User: The target is an HTH hxlR-type domain-containing protein from Actinomycetes: MPLRSDWSGNVCPIARGIDAVGDPWVLLILREVLAGARRFDDFKRRLDAADNVLSSRLSGMVSAGLLEARPYTTGPRPRVEYFPTRAATDALPILQAYAAWAHEHRPSENETPAFTVICGACGVASDRSEVCEHCGALLDVDHEVAWRRPGPWEGRLVTLG

The starting binder is a nanobody: QVQLVETGGGLVQAGGSLRLSCVASGGTSNISVVGWFRQAPGKERDFVAGIKYKDDGTYYQDSVKGRFTISRDNAKNTVYLQMNSLKPEDTAVYYCKALYYVSREERILEEVWGRGTLVTVSS

In silico complex, binder last:
């Protein structure tokens, strides 16, 4: 039994968006690939997902046009790196909206240091998902938006893409 | 490793002009953005203007648009803030800030601030 309905042909664009990226693991993989993860072992280390779940989701994301698998060879076995497509980089504001919503409605004392979205044009932390309230620049890959990430990243500032 | 030094502050009459300079040293080829910020007495430090090194795109706080111009001279590793039509409410300590890559491969940035330069606009 499928875990969710097929809305790829739905008249509502919200439903088509949910069909493409509305899986928790797809969203978390998008988070990590935009933050620099490329190899299966990167995703495994960052997400603590079962191997079959991770493999299934990565394959589906390639088929859905969110990721591009590029072969690379460093040993005897063929391997791939997963790169975000334009569709994936355009999903960045969706992730930032999740963070903004959760900061308001699902705060956590475990979030140390705080997750912040840093505008790539002015360098100021923004509470917004799409447009910096301080300087008007877009909070996207093309404008070098960055994150400070909590937990094992210790607030390190990284650009997305 | 990037270091920033501001110069050009001083006392000026309302309606006058000043040009601030932010001179960068160390790893300057890795700078992503330089911004000017200001802090009036008793207030938070606020964004004024920024310039992206990637494409020289410029960004301004609404209250300074049309009066202030940010620019850079890459050969001198200097970012300028030309401040025209100055008002008493522009009185503040002005700081420059840079974001710069410590690893472009890993996409890791750090930030650095200058020490500030005082601008006083008298009525």
């Amino acid at each position: 039994m499928p875990l969710r309905s097929d809305w790829s042909g739905n008249v509502c664009p919200i439903a088509r968006g949910i069909d493409a990226v509305g899986d928790p693991w797809v969203l978390l993989i998008l988070r990590e690939v935009l933050a620099g993860a490329r190899r299966f072992d990167d995703f495994k280390r960052r997400l603590d997902a079962a191997d079959n779940v991770l493999s299934s989701r990565l394959s589906g994301m390639v088929s859905a046009g969110l990721l591009e698998a590029r072969p690379y060879t460093t040993g005897p076995r063929p391997r791939v790196e997963y790169f975000p497509t334009r569709a994936a980089t355009d999903a960045l504001p969706i992730l930032q909206a999740y963070a903004a919503w959760a900061h308001e409605h699902r705060p956590s004392e475990n979030e140390t240091p705080a997750f912040t979205v840093i505008c790539g044009a002015c360098g100021v932390a923004s509470d917004r998902s799409e447009v910096c309230e301080h300087c008007g620049a877009l909070l996207d890959v093309d404008h070098e938006v960055a994150w400070r990430r909590p937990g094992p990243w210790e607030g390190r500032l990284v650009t997305l893409g | 490793q990037v270091q920033l030094v501001e110069t050009g502050g001083g006392l000026v009459q309302a309606g006058g002009s000043l040009r601030l300079s932010c001179v960068a040293s160390g790893g300057t080829s890795n700078i992503s953005v330089v911004g000017w910020f200001r802090q009036a007495p008793g207030k938070e430090r606020d964004f004024v203007a920024g310039i992206k090194y990637k494409d020289d795109g410029t960004y301004y706080q609404d209250s300074v648009k049309g009066r202030f111009t940010i620019s850079r001279d890459n050969a001198k590793n200097t970012v300028y803030l030309q401040m025209n039509s100055l008002k008493p409410e522009d009185t503040a300590v002005y700081y420059c800030k840079a974001l710069y890559y410590v690893s472009r491969e890993e996409r890791i940035l750090e930030e650095v601030w200058g020490r500030g330069t005082l601008v006083t606009v008298s009525s």

Where does it sit?

Advisor: It covers target loops around G120–V124, C135 and E144, while CDR3 pairs with the backbone of the target strand containing L157 and T159. All structures and binding effects here are computed, not measured. Each variant is compared with the reference, the best design so far.

User: What does Y101V do?

Advisor: It is predicted to bind far worse. In CDR3, Y101 hydrogen-bonds to target E144 and T159 and rests against the latter. Valine keeps no stable contact, probably because it lacks both the reach and the hydroxyl.

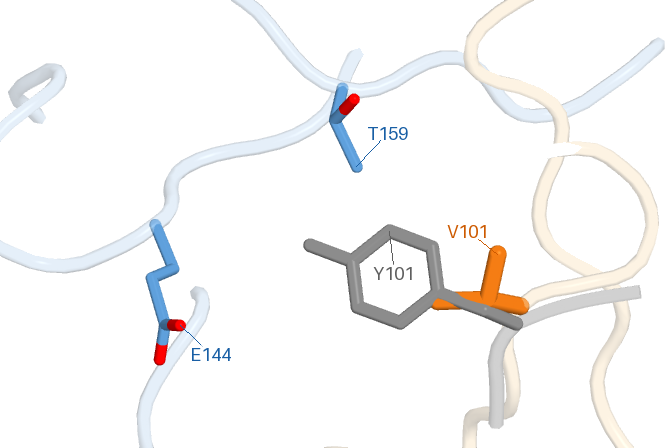
Y101V beside target E144 and T159, with the old side chain gray, the new one orange and target residues blue. Here and below, any dashes link polar atoms that lie close in one sampled model; a bond that most other predictions lack is treated as absent in the text.

User: And S32K+K54Y?

Advisor: Computed binding goes down. In CDR1, K32 replaces serine's hydrogen bond to target E144 with a salt bridge. In CDR2, K54 only grazes target D142 and E144, and tyrosine finds no lasting partner. Binder K52 also loses its hydrogen bond to target G120, so losses nearby may outweigh the new bridge.

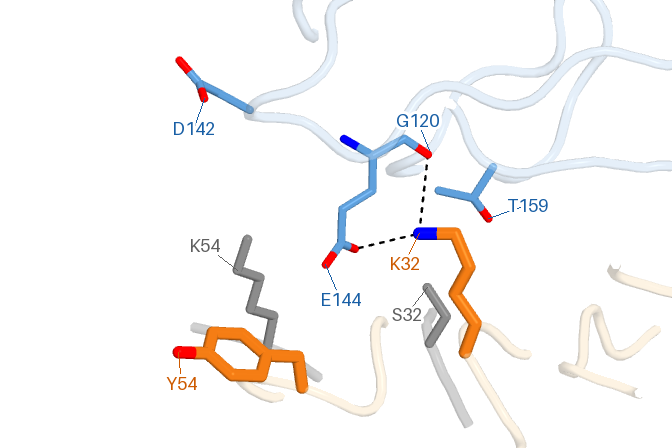
S32K+K54Y with target G120, D142, E144 and T159.

User: How does S32G+Y101W fare?

Advisor: It comes out behind in the prediction. Tryptophan lies against target E144 and T159 without tyrosine's hydrogen bonds, and glycine gives up serine's bond to target E144. The missing polar contacts are a plausible cause, though the substitutions' effects cannot be separated.

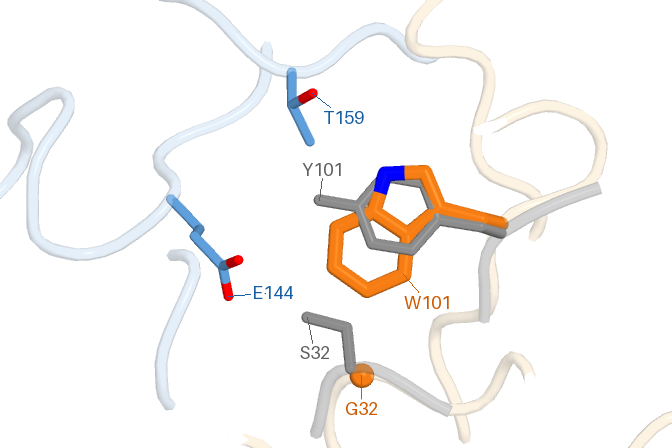
S32G+Y101W with target E144 and T159.

User: What about G50A+L109W?

Advisor: This variant is predicted to bind better and becomes the reference. In CDR2, alanine's methyl group meets target C122. In CDR3, W109 keeps leucine's backbone bond to target L157 and its packing against target L157 and T159, while extending to target G120, E144 and A146. Both seem to fill available space, and either could drive the gain.

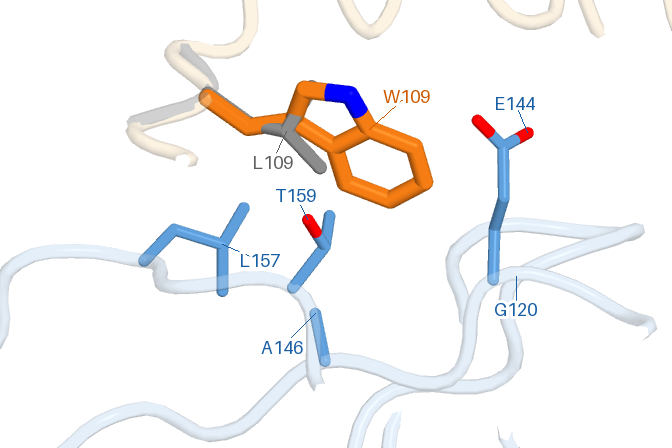
L109W with target G120, E144, A146, L157 and T159.

User: From there, what does Y59H+R107H do?

Advisor: The pair is computed to be unfavorable. In CDR2, H59 retains target A121 and C135 but loses target A137. In CDR3, H107 gains contact with target G36 but lacks arginine's hydrogen bond to the target L160 backbone. Binder Y101 also loses its bond to target T159. Shorter reach at either position may be responsible.

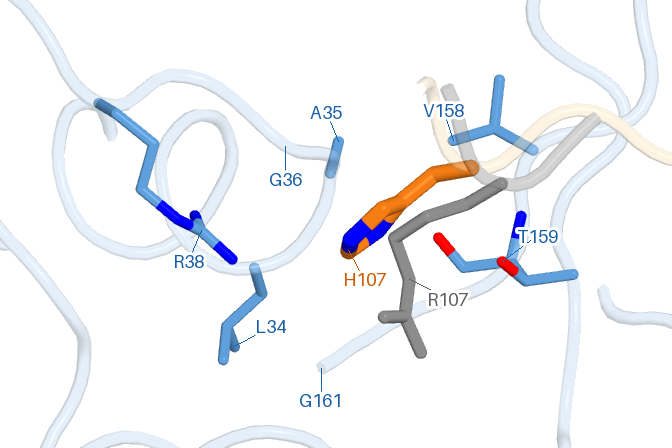
R107H with target G36, R38, T159 and G161.

User: And A50G+K52N?

Advisor: Predicted binding is about the same, so the reference stays. Glycine gives up the contact with target C122. In CDR2, N52 loses lysine's packing and its salt bridge to target E144, but hydrogen-bonds to the backbone of target A121 as well as G120. Gains and losses may cancel.

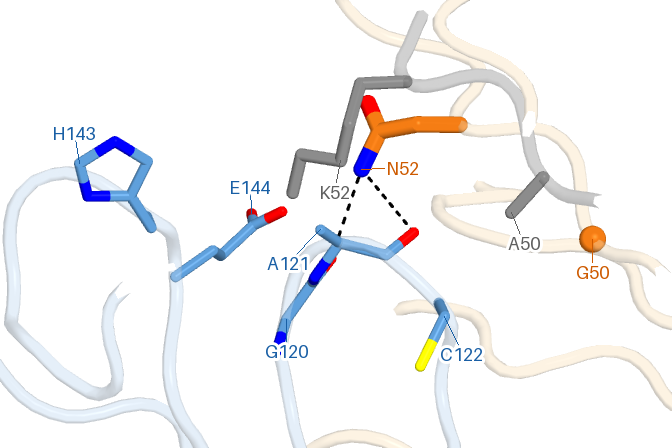
A50G+K52N with target G120, A121, C122 and E144.

User: What happens with V33I+Y101H?

Advisor: Computed binding goes down. In CDR1, isoleucine settles along target G120–G123, a stretch valine only brushes. Histidine, however, holds none of Y101's contacts with target E144 and T159, which probably costs more than the added packing returns.

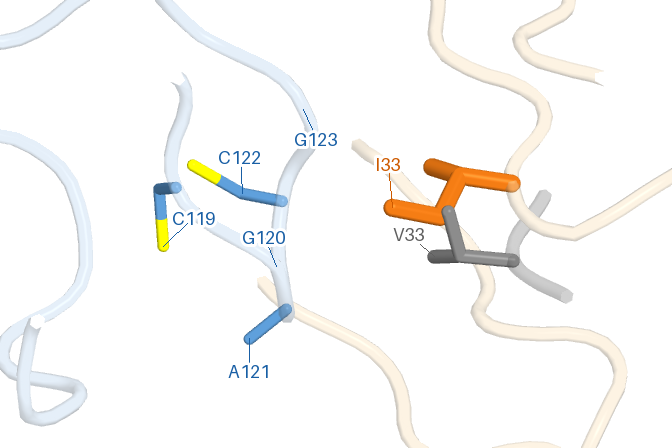
V33I with target G120, A121, C122 and G123.

User: How about R107Y?

Advisor: It comes out far behind in the prediction. Tyrosine keeps the backbone pairing with target T159, touches target G36 and hydrogen-bonds to target R38. It loses arginine's additional bonds to the target backbone at T159 and L160, and its packing against target T159 and G161. A flexible hydrogen-bond donor appears to suit this end of the target better than a rigid ring.

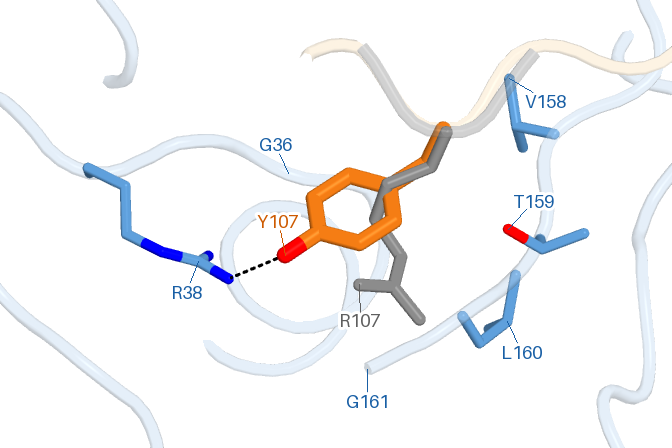
R107Y with target G36, R38, T159, L160 and G161.

User: And K97R+Y101I?

Advisor: This variant is predicted to bind much worse. In CDR3, R97 keeps lysine's bond to the target G123 backbone and adds one to target C122. Isoleucine loses hold of target E144 and T159, as valine does, making position 101 the likelier cause.

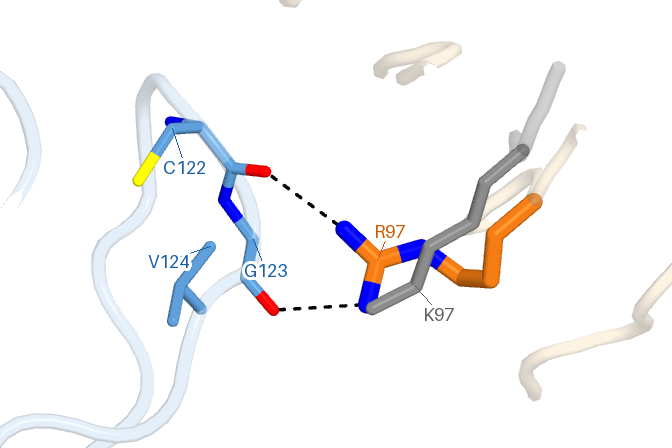
K97R with target C122, G123 and V124.

User: What does Y59E do?

Advisor: Computed binding is essentially unchanged, and the reference keeps Y59. Glutamate still lies against target A121 and C135, though no longer target A137. The ring therefore seems dispensable in this setting.

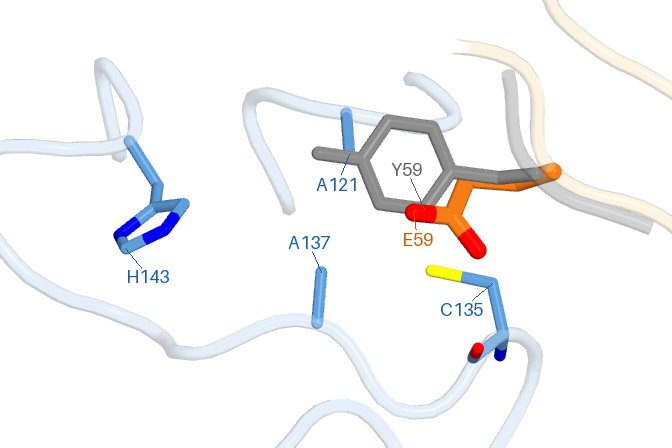
Y59E with target A121, C135 and A137.

User: What about K52N by itself?

Advisor: It comes out ahead in the prediction and joins G50A+L109W in the reference. Asparagine again trades the salt bridge with target E144 for bonding to the backbone at both target G120 and A121. Its short amide seems well matched to this loop. The earlier A50G+K52N differs only at position 50 and merely ties, suggesting that alanine's methyl helps alongside N52.

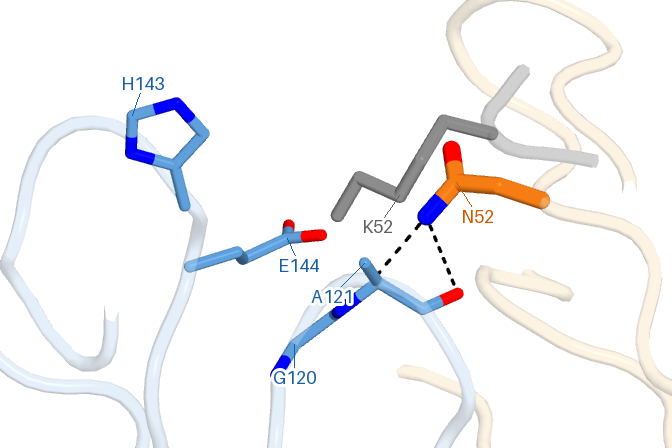
K52N with target G120, A121 and E144.

User: How does Y101L fare?

Advisor: Computed binding drops sharply. Tyrosine's hydrogen bonds and packing with target E144 and T159 disappear, and leucine makes no stable contact. Hydrophobic bulk alone apparently cannot serve this polar patch.

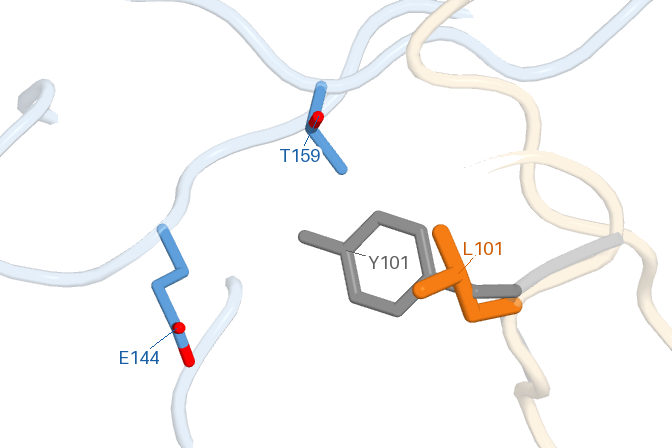
Y101L with target E144 and T159.

User: And S32K+D56G?

Advisor: The combination is predicted to bind worse. Where serine only skims target E144, K32 forms a salt bridge and also bonds to the target G120 backbone. Position 56 in CDR2 has no persistent contact either way. Binder Y101 loses its hydrogen bonds to target E144 and T159, so lysine may be competing with it for the glutamate.

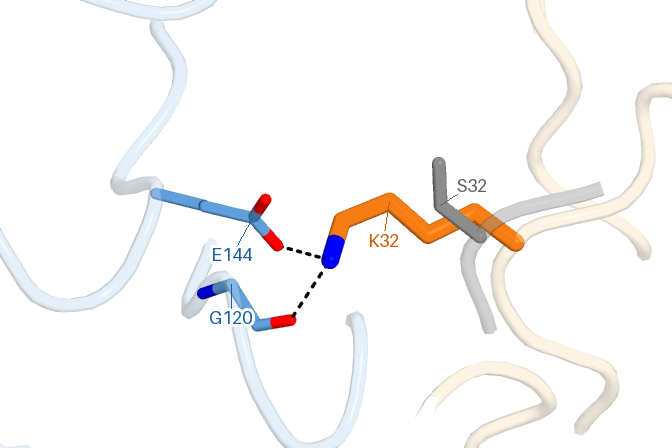
S32K with target G120 and E144.

User: What happens with K97T?

Advisor: It comes out level in the prediction and is not carried forward. Threonine loses lysine's hydrogen bond to the target G123 backbone and adds nothing, which suggests that bond contributes little overall.

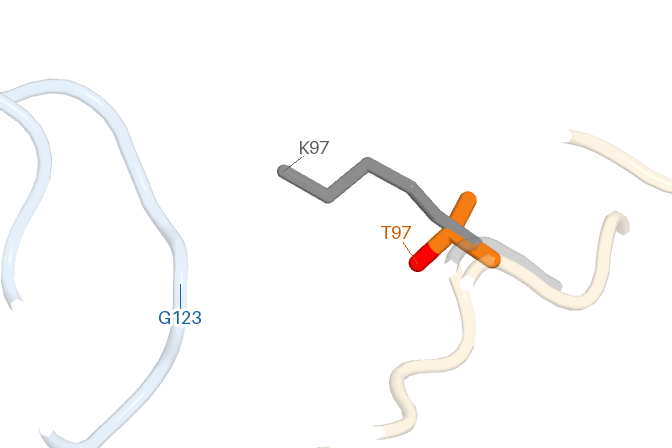
K97T with target G123.

User: How about S32N+Y59D?

Advisor: This pair is computed to be strongly unfavorable. N32 gains a hydrogen bond to target E144, while D59 keeps target C135 but loses tyrosine's contacts with target A121 and C122. Aspartate may be too short to cover that patch. Charge alone is an unlikely explanation, since glutamate is tolerated in the earlier reference, and N32 could share the cost.

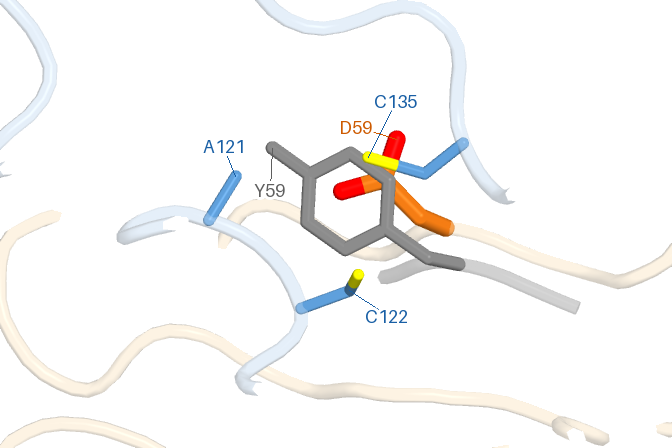
Y59D with target A121, C122 and C135.

User: What does Y101R do?

Advisor: It falls behind in the prediction. Arginine forms a salt bridge with target E144 but leaves target T159, whereas tyrosine engages both. Keeping one partner may explain why it costs less than leucine.

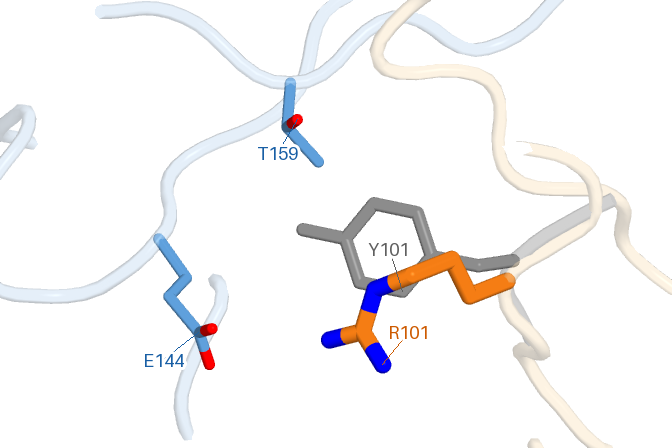
Y101R with target E144 and T159.

User: And V33L?

Advisor: Predicted binding hardly moves, so V33 stays. Leucine keeps valine's contact with target C122 and adds target G123, but the extra packing brings no evident benefit.

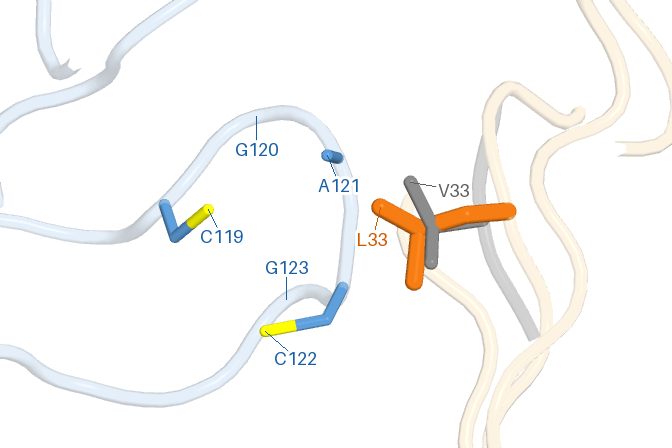
V33L with target C122, G123 and neighboring residues.

User: Which design is best overall?

Advisor: The one carrying G50A+K52N+L109W, which is predicted to bind better than the start and has a confidently modelled interface: QVQLVETGGGLVQAGGSLRLSCVASGGTSNISVVGWFRQAPGKERDFVAAINYKDDGTYYQDSVKGRFTISRDNAKNTVYLQMNSLKPEDTAVYYCKALYYVSREERIWEEVWGRGTLVTVSS

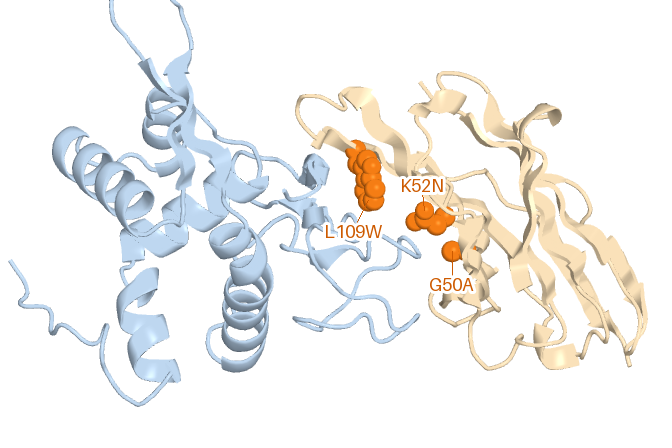
The final complex, with the target pale blue, the binder pale orange and the side chains of G50A+K52N+L109W as orange spheres.

User: What does this target want from a binder?

Advisor: The predictions most clearly favor tyrosine at binder position 101, where a ring and hydroxyl together engage target E144 and T159. Along the neighboring target strand, they favor a long, flexible arginine at binder position 107. The broad ring of W109 fits there too, although its benefit is seen only together with G50A.

At the target's G120–C122 loop, they favor compact binder side chains: an amide at 52 for backbone hydrogen bonds and a methyl at 50 for packing. Binder position 59 seems to need enough reach to cover target A121 and C135, while V33L and K97T are tolerated without gain.

The predictions argue against replacing Y101 or putting tyrosine at 107. Lysine at 32, aspartate at 59 and histidine at 107 also look risky, though each appears only in paired substitutions. A new salt bridge to target E144 does not appear worth disturbing the hydrogen bonds already around it.